Engineer: The target is a DinB family protein from Bacillaceae: MGELLEHIAIICEADWRIANEATQEEMETFYANVSYKTIKSIENGLMTNFHSLKNNYMKLSDTELLSRTTSYWGVTYTRYEWLLEILAHVYHHRGQLHAMLVHCYNQDPKILMFE

The starting nanobody, numbered sequentially along its chain, is: QVQLVESGGGLVQAGGSLRLSCAASGRTFSRYNMGWFRQAQGKEREFVATIRSYDGSTYYTNSVKGRFTISRDDATNTVYLQMNSLKPEDTAIYYCAAVRHIFPSHYDNEKMYNYWGQGTQVTVSS

Predicted structure:
């Protein structure tokens, strides 16, 4: 549970770096240097990383947004298309968390899966 | 920083079974998505199966669905591939692979995976 929550908090920053052509080595360094050890730090990290992603996208010109970048595994998208993949990635893990809460704790978190 | 070692390969008759193991060392195994890839002689390496971190969701290439089962044991840092109803076309070197970060739409792309084992040979005779 805590490891999934930490991962969710990291996604926005990790995926931004990938969308801007971070190398495999740069991503390993990023993961080595990030840690959220408490629920409060997870919450703060999620908020910080989400706002950073939003601000980074708000700063892009239309030309930069529609320019293509290539991940270290060879997938090429425009930065706009990368944003769609990032959002899909976030919603994927929201679904994992919901399933874990229902299955493992017999709880319905009353969270809408599509907002 | 993660080392992967495969075992359990060998020679088996068509219709038989093998269980491959992949022992992981180094970083925390539970945070890694694990996969199996295979490479037949003269062909490109292809995706076989993956098992996700956290919830254990599994995905398989179509040619092995219903015959192969991927599983993981986080207590022993081991991932398994149970291979049943083996066919001669399953003959290949099987590689274990790991990645911390996986996009849902790209999980079968071998270039995403950071860490690789040395491979174990599986040979299915007719």
């Amino acid at each position: 549970m805590g490891e999934l929550l930490e991962h969710i908090a990291i996604i926005c920053e990790a995926d931004w770096r990938i969308a801007n052509e971070a190398t495999q080595e740069e991503m390993e360094t990023f993961y080595a240097n990030v840690s959220y050890k408490t629920i409060k730090s997870i919450e703060n990290g999620l908020m910080t990383n989400f706002h950073s992603l939003k601000n980074n996208y708000m700063k892009l010109s239309d030309t930069e947004l529609l320019s293509r970048t290539t991940s270290y595994w060879g997938v090429t998208y425009t930065r706009y298309e990368w944003l769609l993949e990032i959002l899909a990635h976030v919603y994927h893990h929201r679904g994992q968390l919901h399933a874990m809460l229902v299955h493992c704790y017999n709880q319905d978190p009353k969270i809408l899966m599509f907002e | 920083q993660v080392q992967l070692v495969e075992s359990g390969g060998g020679l088996v008759q068509a219709g038989g079974s093998l269980r491959l193991s992949c022992a992981a060392s180094g970083r925390t195994f539970s945070r890694y998505n694990m996969g199996w890839f295979r490479q037949a002689q003269g062909k490109e390496r292809e995706f076989v199966a993956t098992i996700r971190s956290y919830d254990g969701s599994t995905y398989y290439t179509n040619s092995v669905k219903g015959r192969f089962t991927i599983s993981r044991d986080d207590a022993t840092n081991t991932v398994y591939l149970q291979m049943n109803s083996l066919k001669p076309e399953d003959t290949a070197i099987y590689y274990c692979a790991a990645v911390r970060h996986i996009f849902p739409s790209h999980y079968d792309n071998e270039k995403m995976y950071n860490y690789w084992g040395q491979g174990t040979q599986v040979t299915v005779s007719s």

Analyst: Every structure and binding effect discussed here is predicted, not measured.

Engineer: Binder M112, in CDR3, lies against target W73 and hydrogen-bonds to Y72 through its backbone. What does M112L do?

Analyst: Predicted affinity is about the same, so the starting design remains the incumbent. Leucine keeps both contacts, probably because it is similarly hydrophobic and the backbone bond needs no particular side chain.

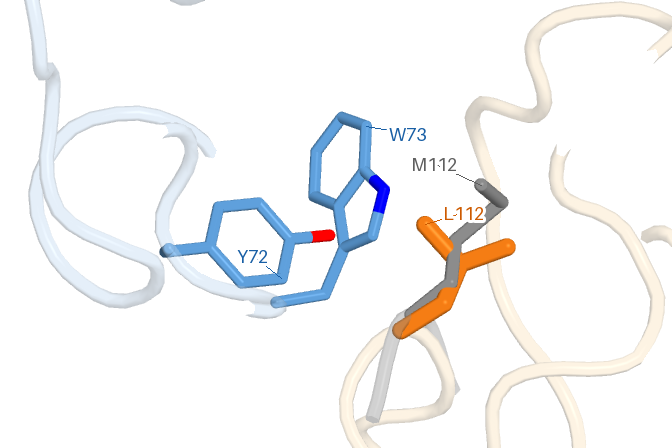
M112L beside target Y72 and W73, with the old side chain gray, the new one orange and target residues blue. The close-ups each come from a single predicted structure, whose polar contacts are dashed; a bond that most other predictions lack is treated as absent in the text.

Engineer: Binder N109 also touches target W73. How does N109I fare?

Analyst: It is far less likely to bind, by the model, and is dropped. No reliable pose emerges, so the cause is uncertain. A branched, nonpolar side chain may fit this part of CDR3 poorly.

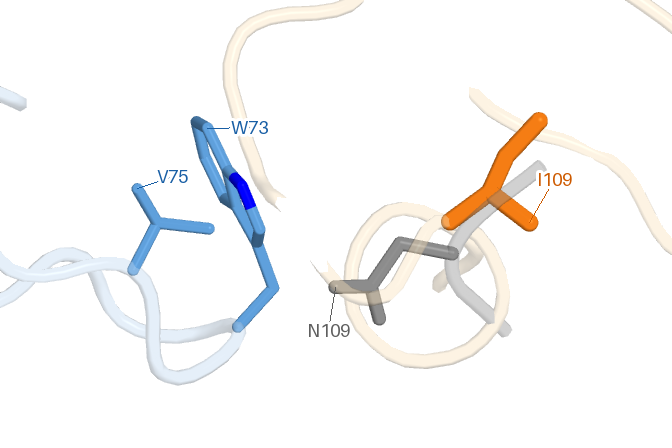
N109I overlaid on the incumbent's pose, near target W73 and V75.

Engineer: And K111F, at another CDR3 residue resting on target W73?

Analyst: That mutant underperforms badly in silico, so lysine stays. The complex cannot be placed with confidence. Perhaps the ring is too bulky here, even with an aromatic neighbour on the target.

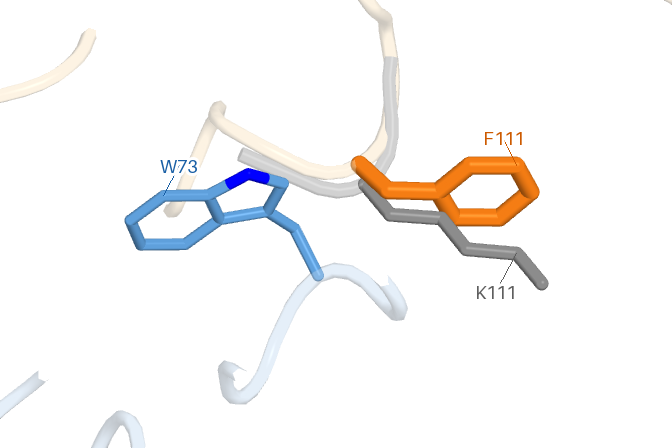
K111F overlaid on the incumbent's pose, near target W73.

Engineer: In CDR2, R52 leans on target H92 and hydrogen-bonds to it. What happens with R52E?

Analyst: It is expected to enhance affinity, and the mutant becomes the incumbent. Glutamate only grazes target H93, and binder I102, F103 and Y115 lose interactions with target H89, I18 and E28, respectively. The contacts therefore don't explain the gain, though a shorter, acidic side chain may suit this histidine-rich patch better.

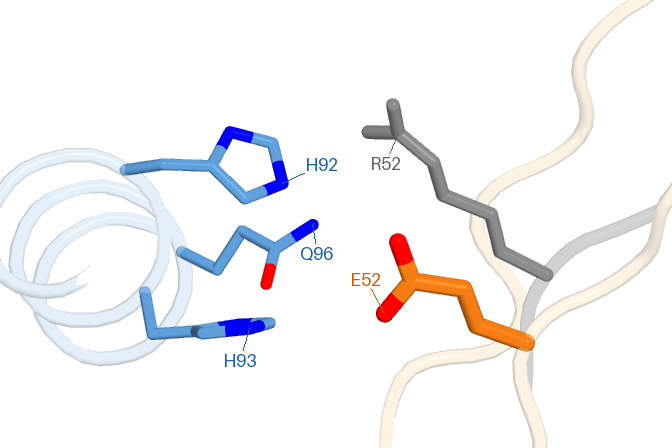
R52E with target H92, H93 and Q96.

Engineer: Binder Y113, in CDR3, just brushes target Q24. What about Y113P?

Analyst: The modelled interaction gets much weaker, and tyrosine is kept. There is no trustworthy pose to inspect. Since tyrosine hardly meets the target, it may support the loop's shape, which proline's constrained backbone could distort.

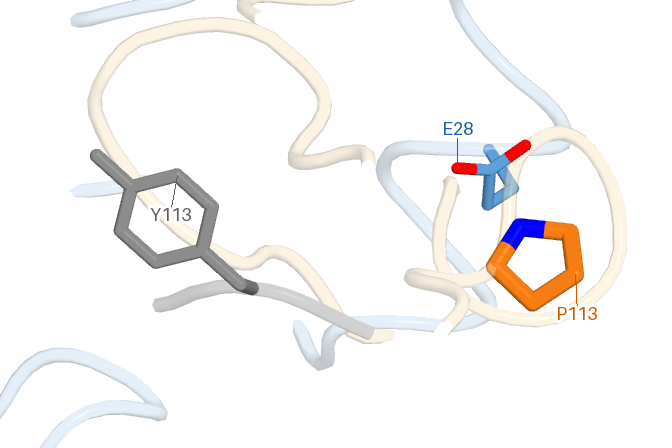
Y113P overlaid on the incumbent's pose, near target E28.

Engineer: In CDR1, R31 forms a salt bridge with target E6. How does R31N compare?

Analyst: It ties with the incumbent in silico and is not adopted. Asparagine finds no lasting contact, and binder D55 loses its hydrogen bond to target Q96. The salt bridge apparently contributes little, as is common for ion pairs exposed to water.

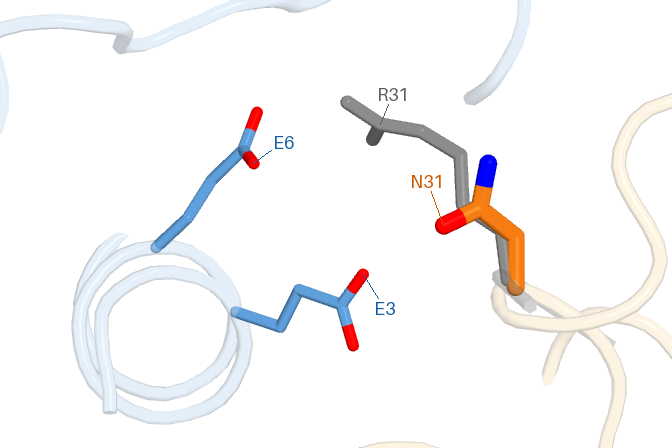
R31N with target E3 and E6.

Engineer: Back in CDR3, N114 touches target Q24 and hydrogen-bonds to E28. What does N114W do?

Analyst: The modelled interaction gets stronger, so N114W joins R52E in the incumbent. Tryptophan spreads across target Q24, M27, E28, Y31 and Y72 and hydrogen-bonds to Y72. Binder F103 also regains target I18, and binder Y115 recovers its bond to E28. The broad indole probably covers surface that asparagine cannot reach while still offering a hydrogen-bond donor.

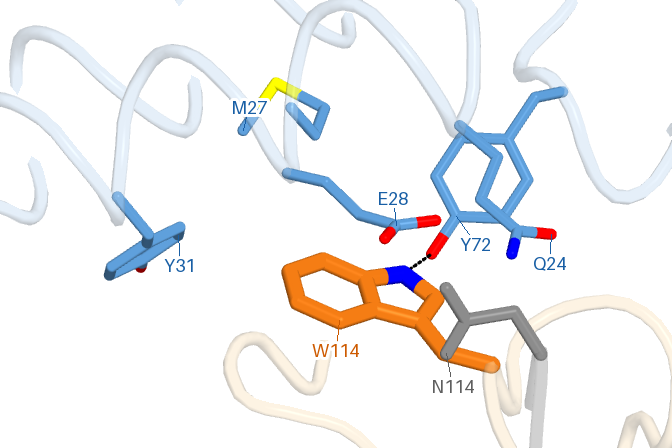
N114W with target Q24, M27, E28, Y31 and Y72.

Engineer: Binder R31 still pairs with target E6. What comes of R31T?

Analyst: Expected affinity hardly moves, and arginine stays. Threonine, like asparagine, has no stable partner on the target, again suggesting that this charge pair is dispensable.

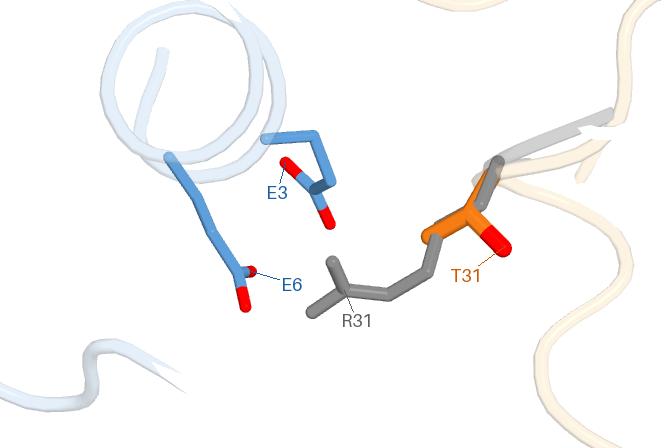
R31T with target E3 and E6.

Engineer: Its CDR1 neighbour S30 hydrogen-bonds to target E3. And S30N?

Analyst: The mutant is about as likely to bind, by the model, so the incumbent stands. Asparagine makes no persistent contact, and binder W114 stops packing against target Y72. Neither loss seems costly.

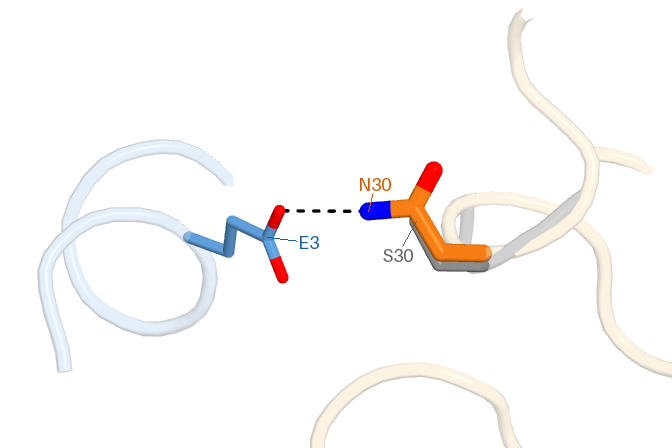
S30N with target E3.

Engineer: Binder K111 lies against target W73. How does K111P do?

Analyst: It performs on a par with the incumbent in silico and is not carried forward. Proline still touches W73, although binder W114 loses its packing on target Y72. Lysine's charge thus looks unnecessary, and phenylalanine's trouble more likely lies in its size or shape.

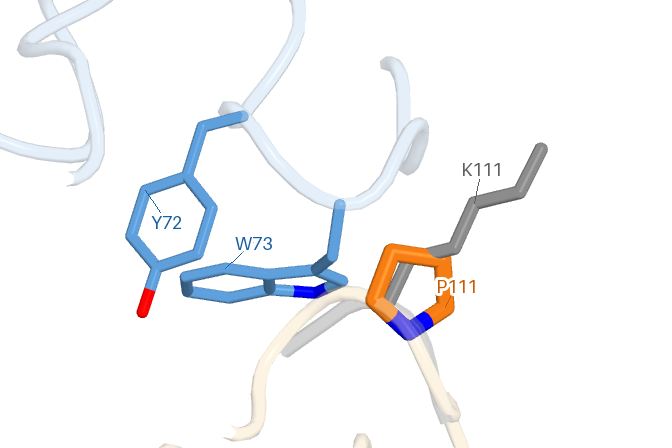
K111P with target Y72 and W73.

Engineer: Binder W114 covers target Q24, M27, E28, Y31 and Y72, with a hydrogen bond to Y72. What about W114F?

Analyst: That is expected to reduce affinity sharply, so tryptophan remains. Phenylalanine reaches only Q24 and E28. Being aromatic is apparently not enough: its ring is smaller and lacks the indole NH. This mutant cannot separate the lost coverage from the lost bond.

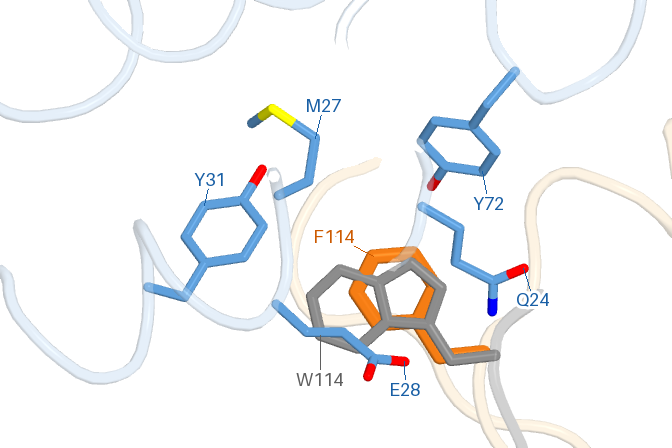
W114F with target Q24, M27, E28, Y31 and Y72.

Engineer: In CDR2, Y54 sits against target E3, L4 and H7. What follows from Y54N?

Analyst: The modelled interaction is about as strong as before, and the incumbent is unchanged. Asparagine retains only L4. Meanwhile, binder E52 gains hydrogen bonds to target H92 and Q96, and the backbone of binder I102 bonds to target H89. These may offset the missing ring.

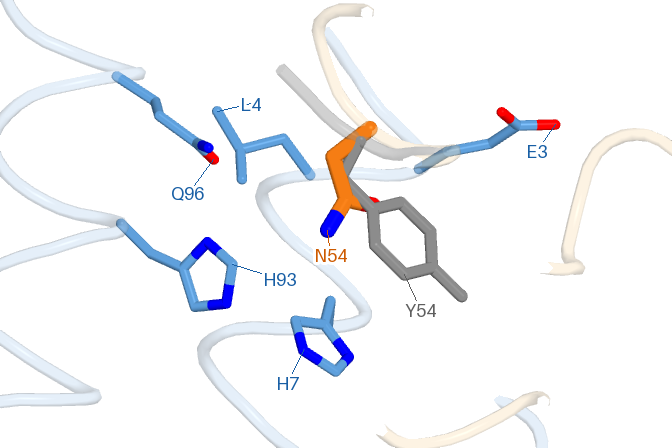
Y54N with target E3, L4, H7, H93 and Q96.

Engineer: Binder H106, in CDR3, contacts target W73, V75, Y77 and W82, hydrogen-bonding to W73 and Y77. What does H106T do?

Analyst: Predicted affinity holds level, and histidine is retained. Threonine merely skims W73. Binder E52 picks up bonds to target H92 and Q96, while binder R31 comes near the like-charged target K37. Either the changes balance, or histidine contributes less than its contacts suggest.

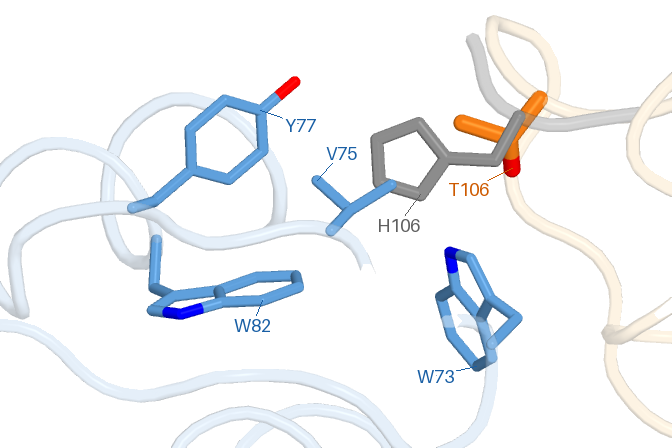
H106T with target W73, V75, Y77 and W82.

Engineer: Returning to binder S30 and its hydrogen bond to target E3, how does S30R fare?

Analyst: The model finds it about equally likely to bind, so serine stays. Arginine lies along E3 and forms a salt bridge with it, and binder I102 gains a backbone bond to target H89. Adding a charge pair in CDR1 seems to matter as little as removing one.

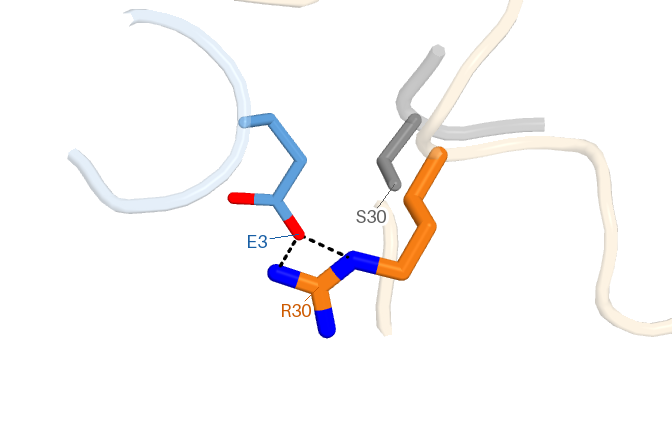
S30R with target E3.

Engineer: Binder I102, in CDR3, makes only glancing contact with target H89. What happens with I102F?

Analyst: It outperforms the incumbent in silico and replaces it. F102 bonds to H89 through its backbone. Binder E52 now rests on target H92 and hydrogen-bonds to H92 and Q96, while binder H106 loses contact with target W82. The ring has no evident target partner, so it may act by settling the loop. That is uncertain, because the same hydrogen bonds appear with Y54N without a net gain.

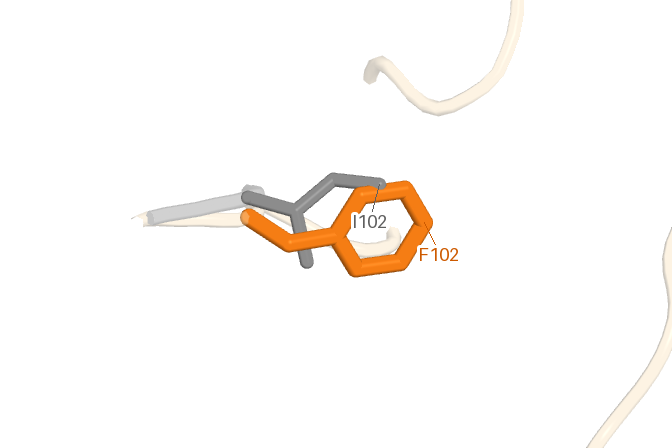
I102F, with no target residue near enough to be drawn.

Engineer: Binder W114 now lies over target Q24, M27, E28 and Y31, bonding to Y72 and, through its backbone, to Q24. What about W114R?

Analyst: The modelled interaction gets weaker, and tryptophan is kept. Arginine touches Q24 and E28 and forms a salt bridge with E28, but gives up M27, Y31 and Y72. Among other shifts, binder E52 loses its bond to target Q96. A charge pair apparently cannot replace the indole's broad fit.

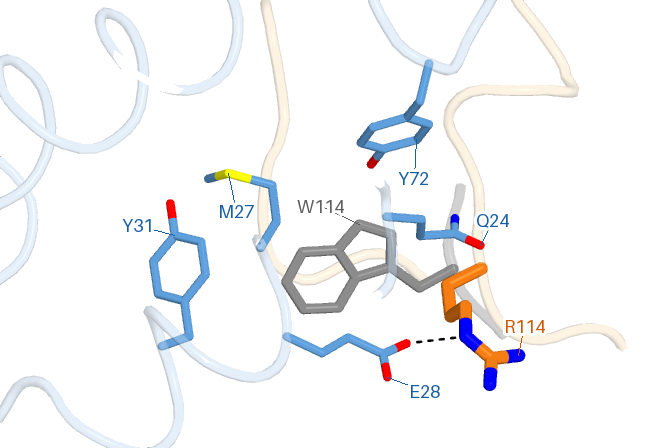
W114R with target Q24, M27, E28, Y31 and Y72.

Engineer: Which design comes out best overall?

Analyst: The one carrying R52E/I102F/N114W, which far outperforms the start in silico and has a confidently predicted interface: QVQLVESGGGLVQAGGSLRLSCAASGRTFSRYNMGWFRQAQGKEREFVATIESYDGSTYYTNSVKGRFTISRDDATNTVYLQMNSLKPEDTAIYYCAAVRHFFPSHYDNEKMYWYWGQGTQVTVSS

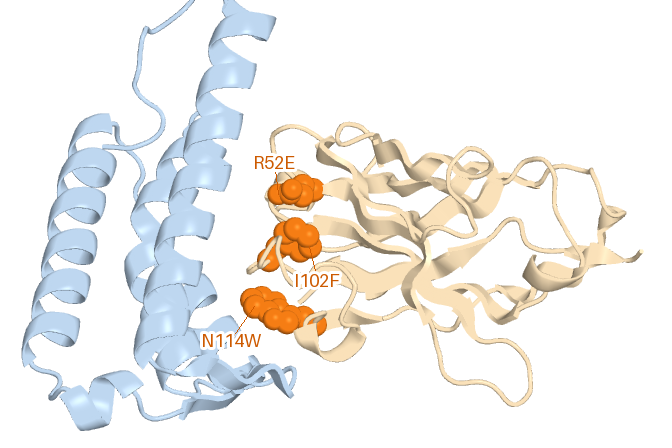
The whole final complex, with the target pale blue, the binder pale orange and the R52E/I102F/N114W side chains as orange spheres.

Engineer: So what does this target want from a binder?

Analyst: The predictions favor an interface carried mainly by CDR3. The clearest preference is tryptophan at binder position 114, spanning target Q24, M27, E28 and Y31 and bonding to Y72. They also favor phenylalanine over isoleucine at binder 102, and glutamate over arginine at CDR2 position 52, facing target H92 and Q96.

Binder H101, F103, P104 and S105 supply rings and hydrogen bonds to the surface around target D15, I18, W82, E85 and H89, though no mutant tests them. Binder positions 30, 31, 54, 106 and 112 each tolerate the substitutions tried, without predicted benefit.

The model argues against isoleucine at binder 109 and phenylalanine at 111, both beside target W73, and against proline at 113, although 111 accepts it. It also disfavors trading W114 for a smaller ring or a positive charge. Broad, well-fitted packing there is expected to matter more than adding salt bridges.